Researcher: A histidine stands out on a strand of this target, a bacterial PTS EIIA type-2 domain-containing protein, with helices and loops making up the site around it. We begin with a 93-residue minibinder.

The target sequence is MLMKIYQYLQPENIYLDVPLDDKDAVLWFVAEAFASKGVVKDSTLLYEGMKQREETMSTGIGHGIGIPHAASNETSRPALVLVRLLRAVNFDSIDGKPVKIVLALVVPGEKVDTHLQMLAGVARLCQNPDFVNIVNAASDSSALGKQIENLEEATTLL

The starting binder is DDEEEEELRELLGRLFEAFTDILREHGFEDAADVILELIENGPDLDQTAISLMVIAVDFLEFFPDDDDFDEEEFFELAEEVEELKEEFKRRNR

Computed backbone of the complex, before any changes:
Amino acid sequence: MLMKIYQYLQPENIYLDVPLDDKDAVLWFVAEAFASKGVVKDSTLLYEGMKQREETMSTGIGHGIGIPHAASNETSRPALVLVRLLRAVNFDSIDGKPVKIVLALVVPGEKVDTHLQMLAGVARLCQNPDFVNIVNAASDSSALGKQIENLEEATTLL
Amino acid sequence: DDEEEEELRELLGRLFEAFTDILREHGFEDAADVILELIENGPDLDQTAISLMVIAVDFLEFFPDDDDFDEEEFFELAEEVEELKEEFKRRNR
Repeated sequence: MLMKIYQYLQPENIYLDVPLDDKDAVLWFVAEAFASKGVVKDSTLLYEGMKQREETMSTGIGHGIGIPHAASNETSRPALVLVRLLRAVNFDSIDGKPVKIVLALVVPGEKVDTHLQMLAGVARLCQNPDFVNIVNAASDSSALGKQIENLEEATTLL
Repeated sequence: DDEEEEELRELLGRLFEAFTDILREHGFEDAADVILELIENGPDLDQTAISLMVIAVDFLEFFPDDDDFDEEEFFELAEEVEELKEEFKRRNR
């Protein structure tokens, strides 16, 4: 696998037990998180991009996971934020189940290959049945980042 | 069970064949490779199908009018996938 998701999940990009009440609050939280790290300058513009994408079709991909995302011209590299919510929220997921794990993605605008690789790579990581288990069991962001690295390396033998 | 899983995986493969062909024509081999890997190796086909549909929304934004893409055939296959998924959900509930 050319693109490894764990490389984008440093401890400062992992938020545990975040108390948010609904999908809109989740989108605002991650947009502001990206802005606070300098990934984007305009958190409102990012929020609106993610909201518009969610309105086309929910990014709830099952197993309690959502992958809200948007392209931005304010960044030249992909960025990820992982959020474990304190309680699951309605995400309008196709499977009808609420989301408790959010893996948010910002990609550079106009980078089609990078955009689709990142989405597919995130989906592949989330398909691993142990991913939900290690995220839910985590008490430490640094240890979780390492566990995700070990998981991704064990299941992607390219 | 196994027959339904095989049928769904085959339908997903057919549904996304045009997508991966278009990606390769544009030189986006890495994206095409990961998408095929999801189809071939996804352990939970219901989640795999949902993930692929999420990716397809973004794909269609990039390639809305490709001459080699038959939108009517794609949507007919997508309807078959949705019907199979709903049947699978009813049997597993």

How should we read the results?

Modeller: Structures and outcomes alike are computed, with no experiment behind them. Each mutant is built on, and compared with, the best design so far, which we call the working design.

Researcher: What happens with serine in place of the binder's Gly42 and tryptophan in place of Ser51?

Modeller: The mutant ranks lower. Loop position 42 loses a faint contact. On helix 3, serine only grazed the target's Ile61 and Ala123, whereas tryptophan reaches those plus Ile67, Val122, Cys126 and Gln127. However, the binder's Leu38 and Gln47 lose Gln127, so the ring may crowd its neighbors.

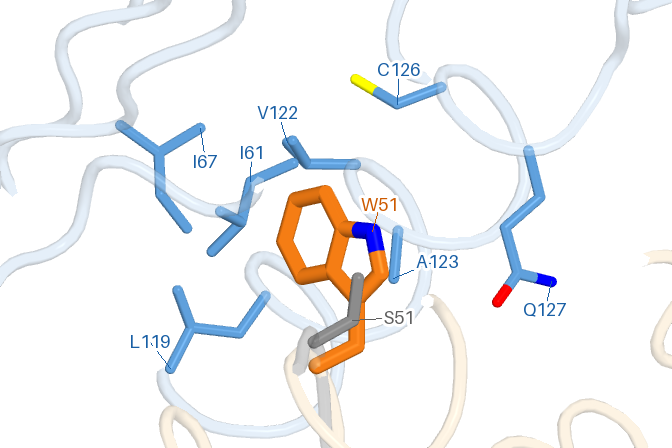
Tryptophan in place of Ser51 near Ile61, Ala123 and Gln127, with the old side chain gray, the new one orange and target residues blue. These views use one predicted model apiece and draw its polar contacts as dashes; the discussion ignores those that don't recur across predictions.

Researcher: And serine in place of Gln47, with histidine in place of Asp58?

Modeller: Computed binding is about unchanged, so neither is kept. Serine gives up hydrogen bonds to the target's His63 and Cys126, and its backbone bonds to Gln127. Histidine loses aspartate's salt bridge to the target's Arg53 but keeps hydrogen bonds to His69, the strand histidine, and His115.

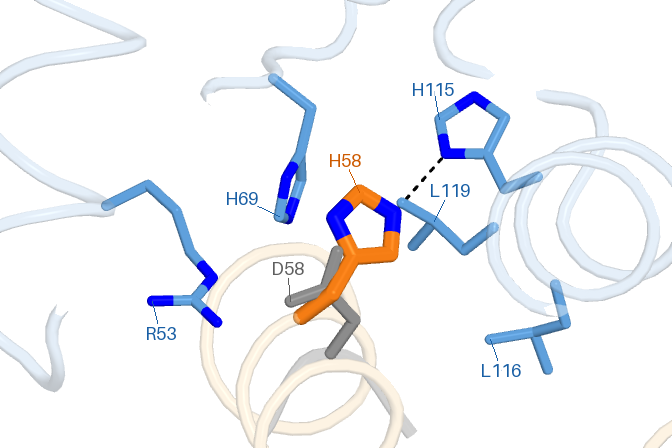
Histidine in place of Asp58, with the target's Arg53, His69 and His115.

Researcher: What about glycine in place of Asp1?

Modeller: The ranking holds level, and aspartate stays. Neither residue at this tip of the binder makes lasting contact with the target.

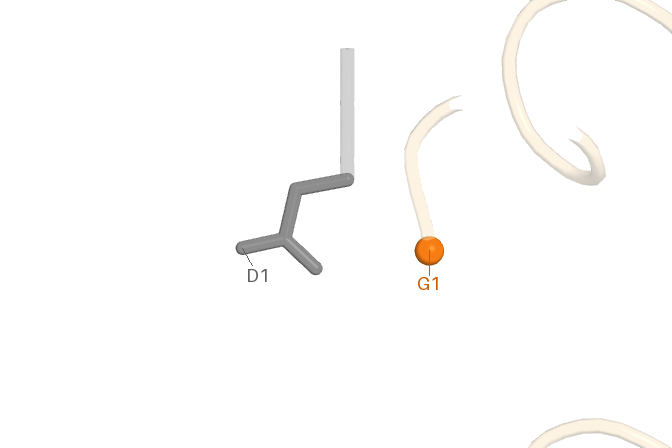
Glycine in place of Asp1, with no target residue near enough to draw.

Researcher: Aspartate in place of Ser51?

Modeller: That is a much poorer predicted binder. Aspartate meets the target's Ala123 and hydrogen-bonds to Gln127, but the binder's Leu38 loses both and Pro43 loses Gln127. A charge is probably costly in such nonpolar surroundings.

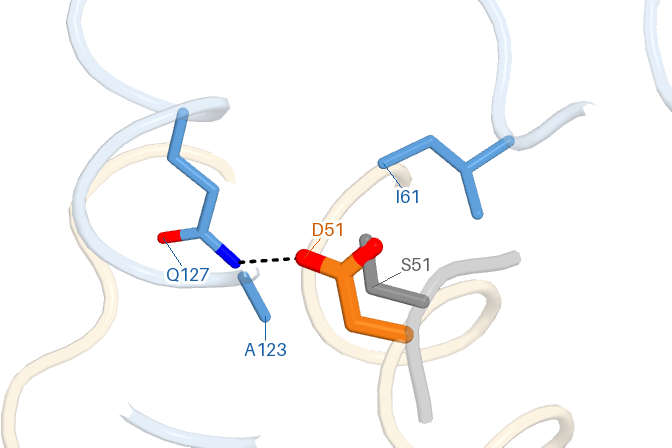
Aspartate in place of Ser51, with the target's Ile61, Ala123 and Gln127.

Researcher: How does serine in place of Leu38 fare?

Modeller: Computed binding goes up, and this becomes the working design. Leucine, on helix 2, lay against the target's Ala120, Ala123, Arg124 and Gln127. Serine instead hydrogen-bonds to the backbone of Ala120. Elsewhere, the binder's Ile50 and Lys85 gain the target's Ile94, and Phe59 gains Leu116. A small polar group may let the helices settle more comfortably.

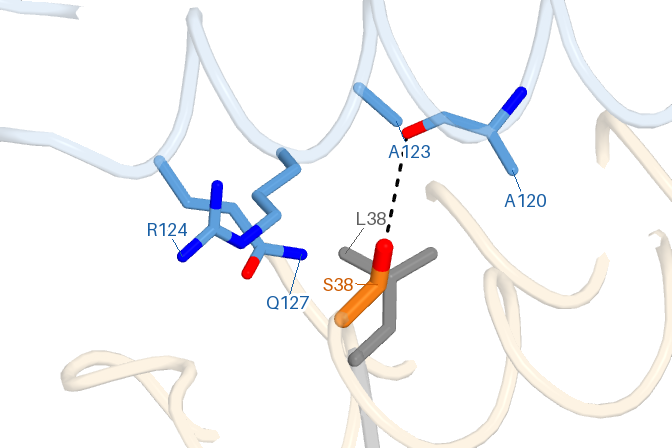
Serine in place of Leu38, with the target's Ala120, Ala123, Arg124 and Gln127.

Researcher: Leucine in place of Ile55?

Modeller: The swap is computed to be unfavorable. Both isomers touch the target's Leu119 and Ala120, but the binder's Val54 trades Thr59 for Met57, and Phe59 loses Leu116. The different branching perhaps nudges helix 3.

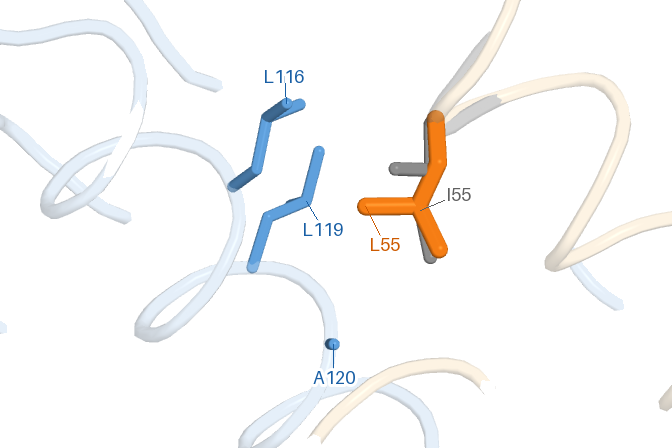
Leucine in place of Ile55, with the target's Leu116, Leu119 and Ala120.

Researcher: Take glutamine in place of Leu23 and lysine in place of Val57.

Modeller: Together they rank far lower. Position 23, on helix 1, only brushes the target's Leu116 either way. Lysine retains valine's contacts with the target's Thr56 and Met57 but loses Arg53. Repulsion between positive charges is plausible, though glutamine could also disturb the binder's own core.

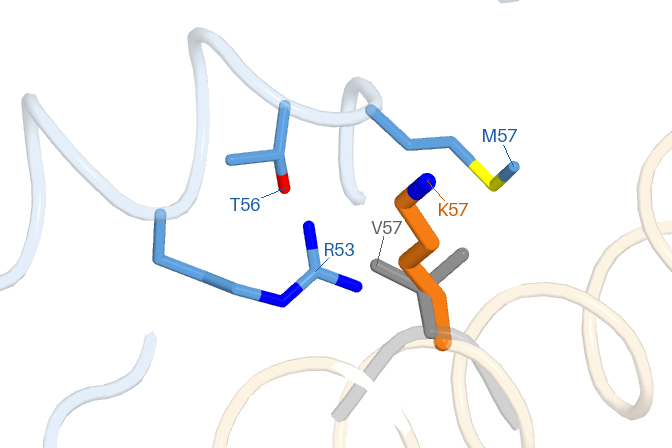
Lysine in place of Val57, with the target's Arg53, Thr56 and Met57.

Researcher: What does serine in place of Gln47 do alone?

Modeller: It makes a poorer predicted binder. Glutamine rested against the target's His63 and Gln127 and hydrogen-bonded to the Cys126 backbone. Serine seems too short, losing that bond and scarcely reaching the others. The earlier level result came with another swap and with Leu38 still present.

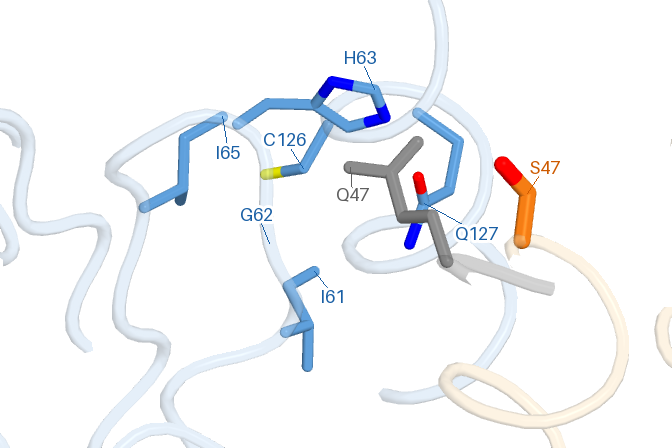
Serine in place of Gln47, with the target's His63, Cys126 and Gln127.

Researcher: Threonine in place of Leu23, plus aspartate in place of Glu37?

Modeller: Computed binding goes down sharply. Threonine loses the faint touch on the target's Leu116. Aspartate keeps the target's Leu157 but loses glutamate's salt bridge to Arg124, presumably because it is a carbon shorter. Either swap could be responsible.

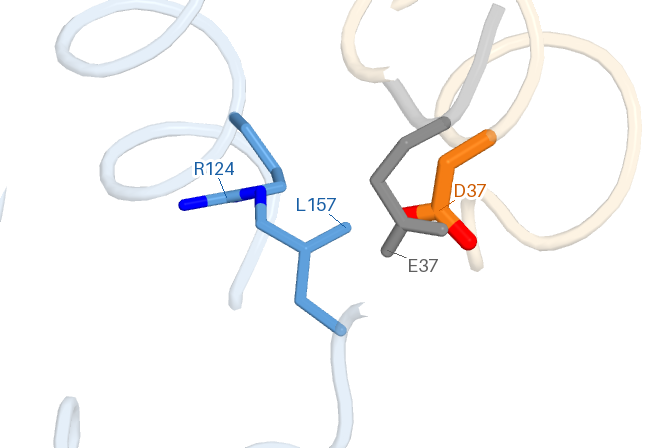
Aspartate in place of Glu37, with the target's Arg124 and Leu157.

Researcher: And alanine in place of Ser38?

Modeller: This mutant ranks much lower. Lacking a hydroxyl, alanine cannot bond to the target's Ala120 backbone and merely skims Gln127. The binder's Gln47 also loses Cys126 and Gln127. Since serine outranks both leucine and alanine, small size alone seems insufficient.

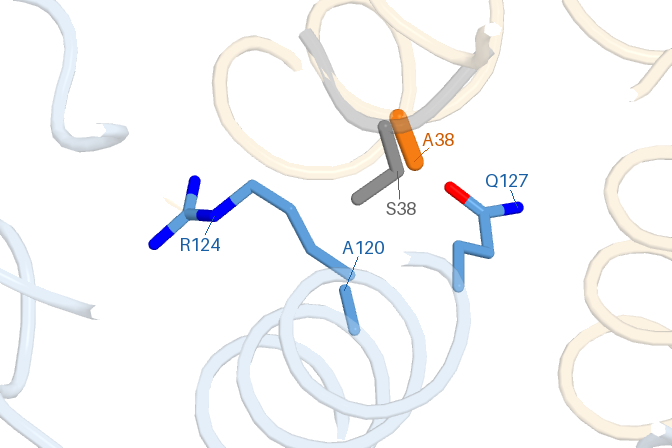
Alanine in place of Ser38, with the target's Ala120, Arg124 and Gln127.

Researcher: What about alanine in place of Glu37 and valine in place of Phe59?

Modeller: The pair is computed to be strongly unfavorable. Alanine forfeits the salt bridge to the target's Arg124, while valine, on helix 3, keeps Leu116 but loses Val112. Both mutants that break this bridge fall steeply, which suggests it matters, although each carries another swap.

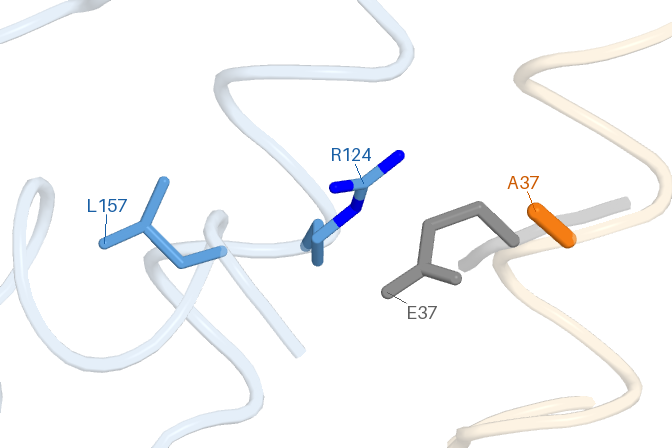
Alanine in place of Glu37, with the target's Arg124 and Leu157.

Researcher: Phenylalanine in place of Ile55?

Modeller: Predicted binding drops a long way. The ring keeps the target's Ala120 but shifts from Leu119 to Leu116. Farther off, the binder's Asp44 and Gln47 lose hydrogen bonds to His63 and Cys126. With leucine also ranking lower, this spot appears to select for shape as well as hydrophobicity.

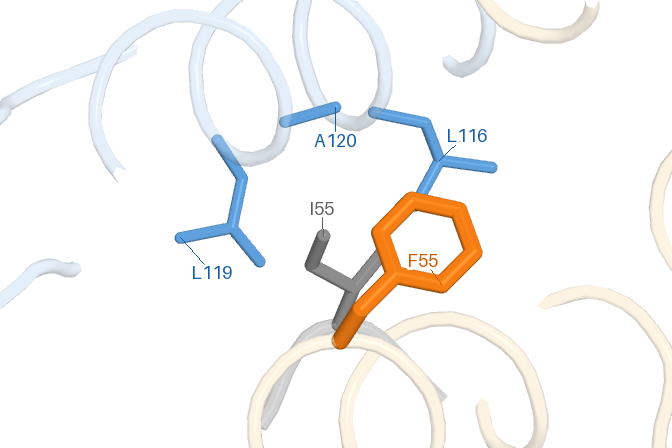
Phenylalanine in place of Ile55, with the target's Leu116, Leu119 and Ala120.

Researcher: Aspartate in place of Ile50, with tyrosine in place of Glu61?

Modeller: The result is a far poorer predicted binder. Isoleucine lay against the target's Ile61 and Ile94, whereas aspartate keeps only Ile94 and brings charge to a greasy patch. Tyrosine loses glutamate's hydrogen bond to the target's Thr56 and makes only glancing contacts. Both changes on helix 3 could hurt.

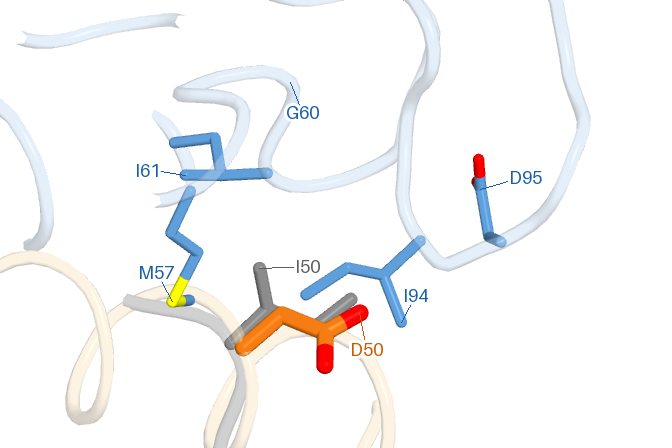
Aspartate in place of Ile50, with the target's Ile61 and Ile94.

Researcher: How about alanine in place of Phe59 and leucine in place of Phe62?

Modeller: This ranks higher and becomes the working design, retaining Ser38. Alanine keeps the target's Leu116 and releases Val112, which leucine picks up while still touching His115. The binder's Ile39 gains the target's Ala123 and Gln127. Shedding both rings may permit a closer fit, but neither swap earns the credit alone, and the earlier mutant with valine at 59 also lacked Glu37.

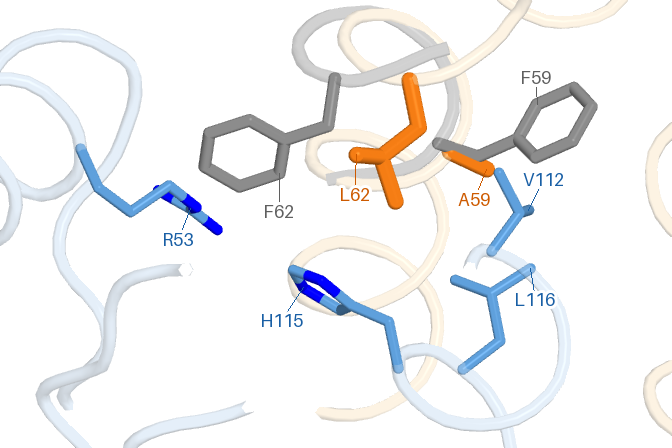
Alanine in place of Phe59 and leucine in place of Phe62, with the target's Val112, His115 and Leu116.

Researcher: And glycine in place of Phe28, with valine in place of Ile35?

Modeller: Computed binding goes down steeply. Glycine removes the loop's contacts with the target's Val112 and Asp113, and valine loses a light touch on Ala120. The binder's Ala31 also loses Leu116 and its backbone hydrogen bond to Asp113. The ring may anchor this edge, though the swaps' effects cannot be separated.

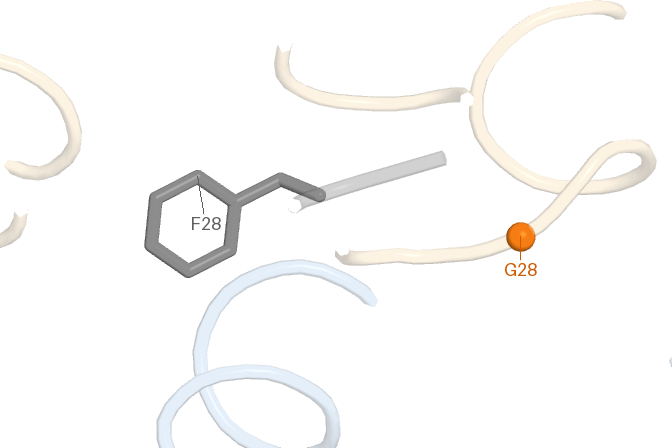
Glycine in place of Phe28, with the old binder overlaid on the new pose and no target residue near enough to draw.

Researcher: Which design comes out best overall?

Modeller: The one carrying Ser38, Ala59 and Leu62. It ranks higher than the start, and its interface is confidently predicted.

Its sequence is DDEEEEELRELLGRLFEAFTDILREHGFEDAADVILESIENGPDLDQTAISLMVIAVDALELFPDDDDFDEEEFFELAEEVEELKEEFKRRNR

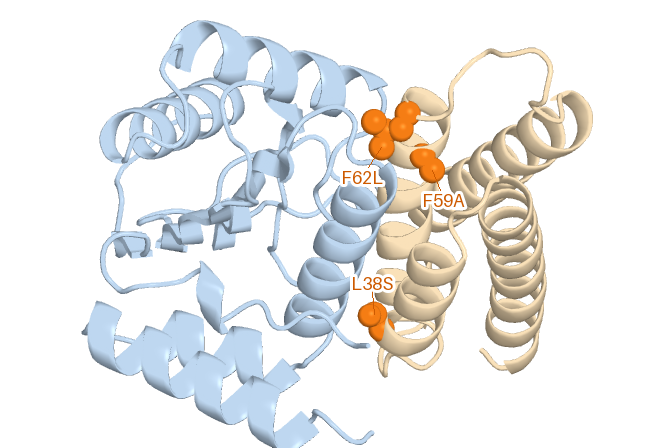
The whole complex, with the target pale blue, the binder pale orange and side chains that differ from the start as orange spheres.

Researcher: So what does this target want from a binder?

Modeller: The predictions favor a closely fitted, largely aliphatic face on helix 3. The binder's Ile55 meets the target's Leu119 and Ala120, Ile50 meets Ile61 and Ile94, and Val57 meets Arg53, Thr56 and Met57. Ala59 with Leu62 suits the patch around the target's Val112 and Leu116, with Phe28 nearby.

Among polar binder residues, they favor Gln47 reaching the target's Cys126 backbone, and Ser38 beside Ala120, although its hydrogen bond does not show in the best design. Glu37 near the target's Arg124 looks worth keeping, though there it bonds through backbone instead of a salt bridge. Asp58 engages the target's Arg53, His69 and His115, and histidine may also serve.

The predictions argue against aspartate at binder position 51, leucine or phenylalanine at 55, alanine or leucine at 38, and serine alone at 47. Less firmly, because the swaps came in pairs, they disfavor bulk at 51, charge at 50, lysine at 57, a shorter residue at 37, a polar one at 23 and glycine at 28.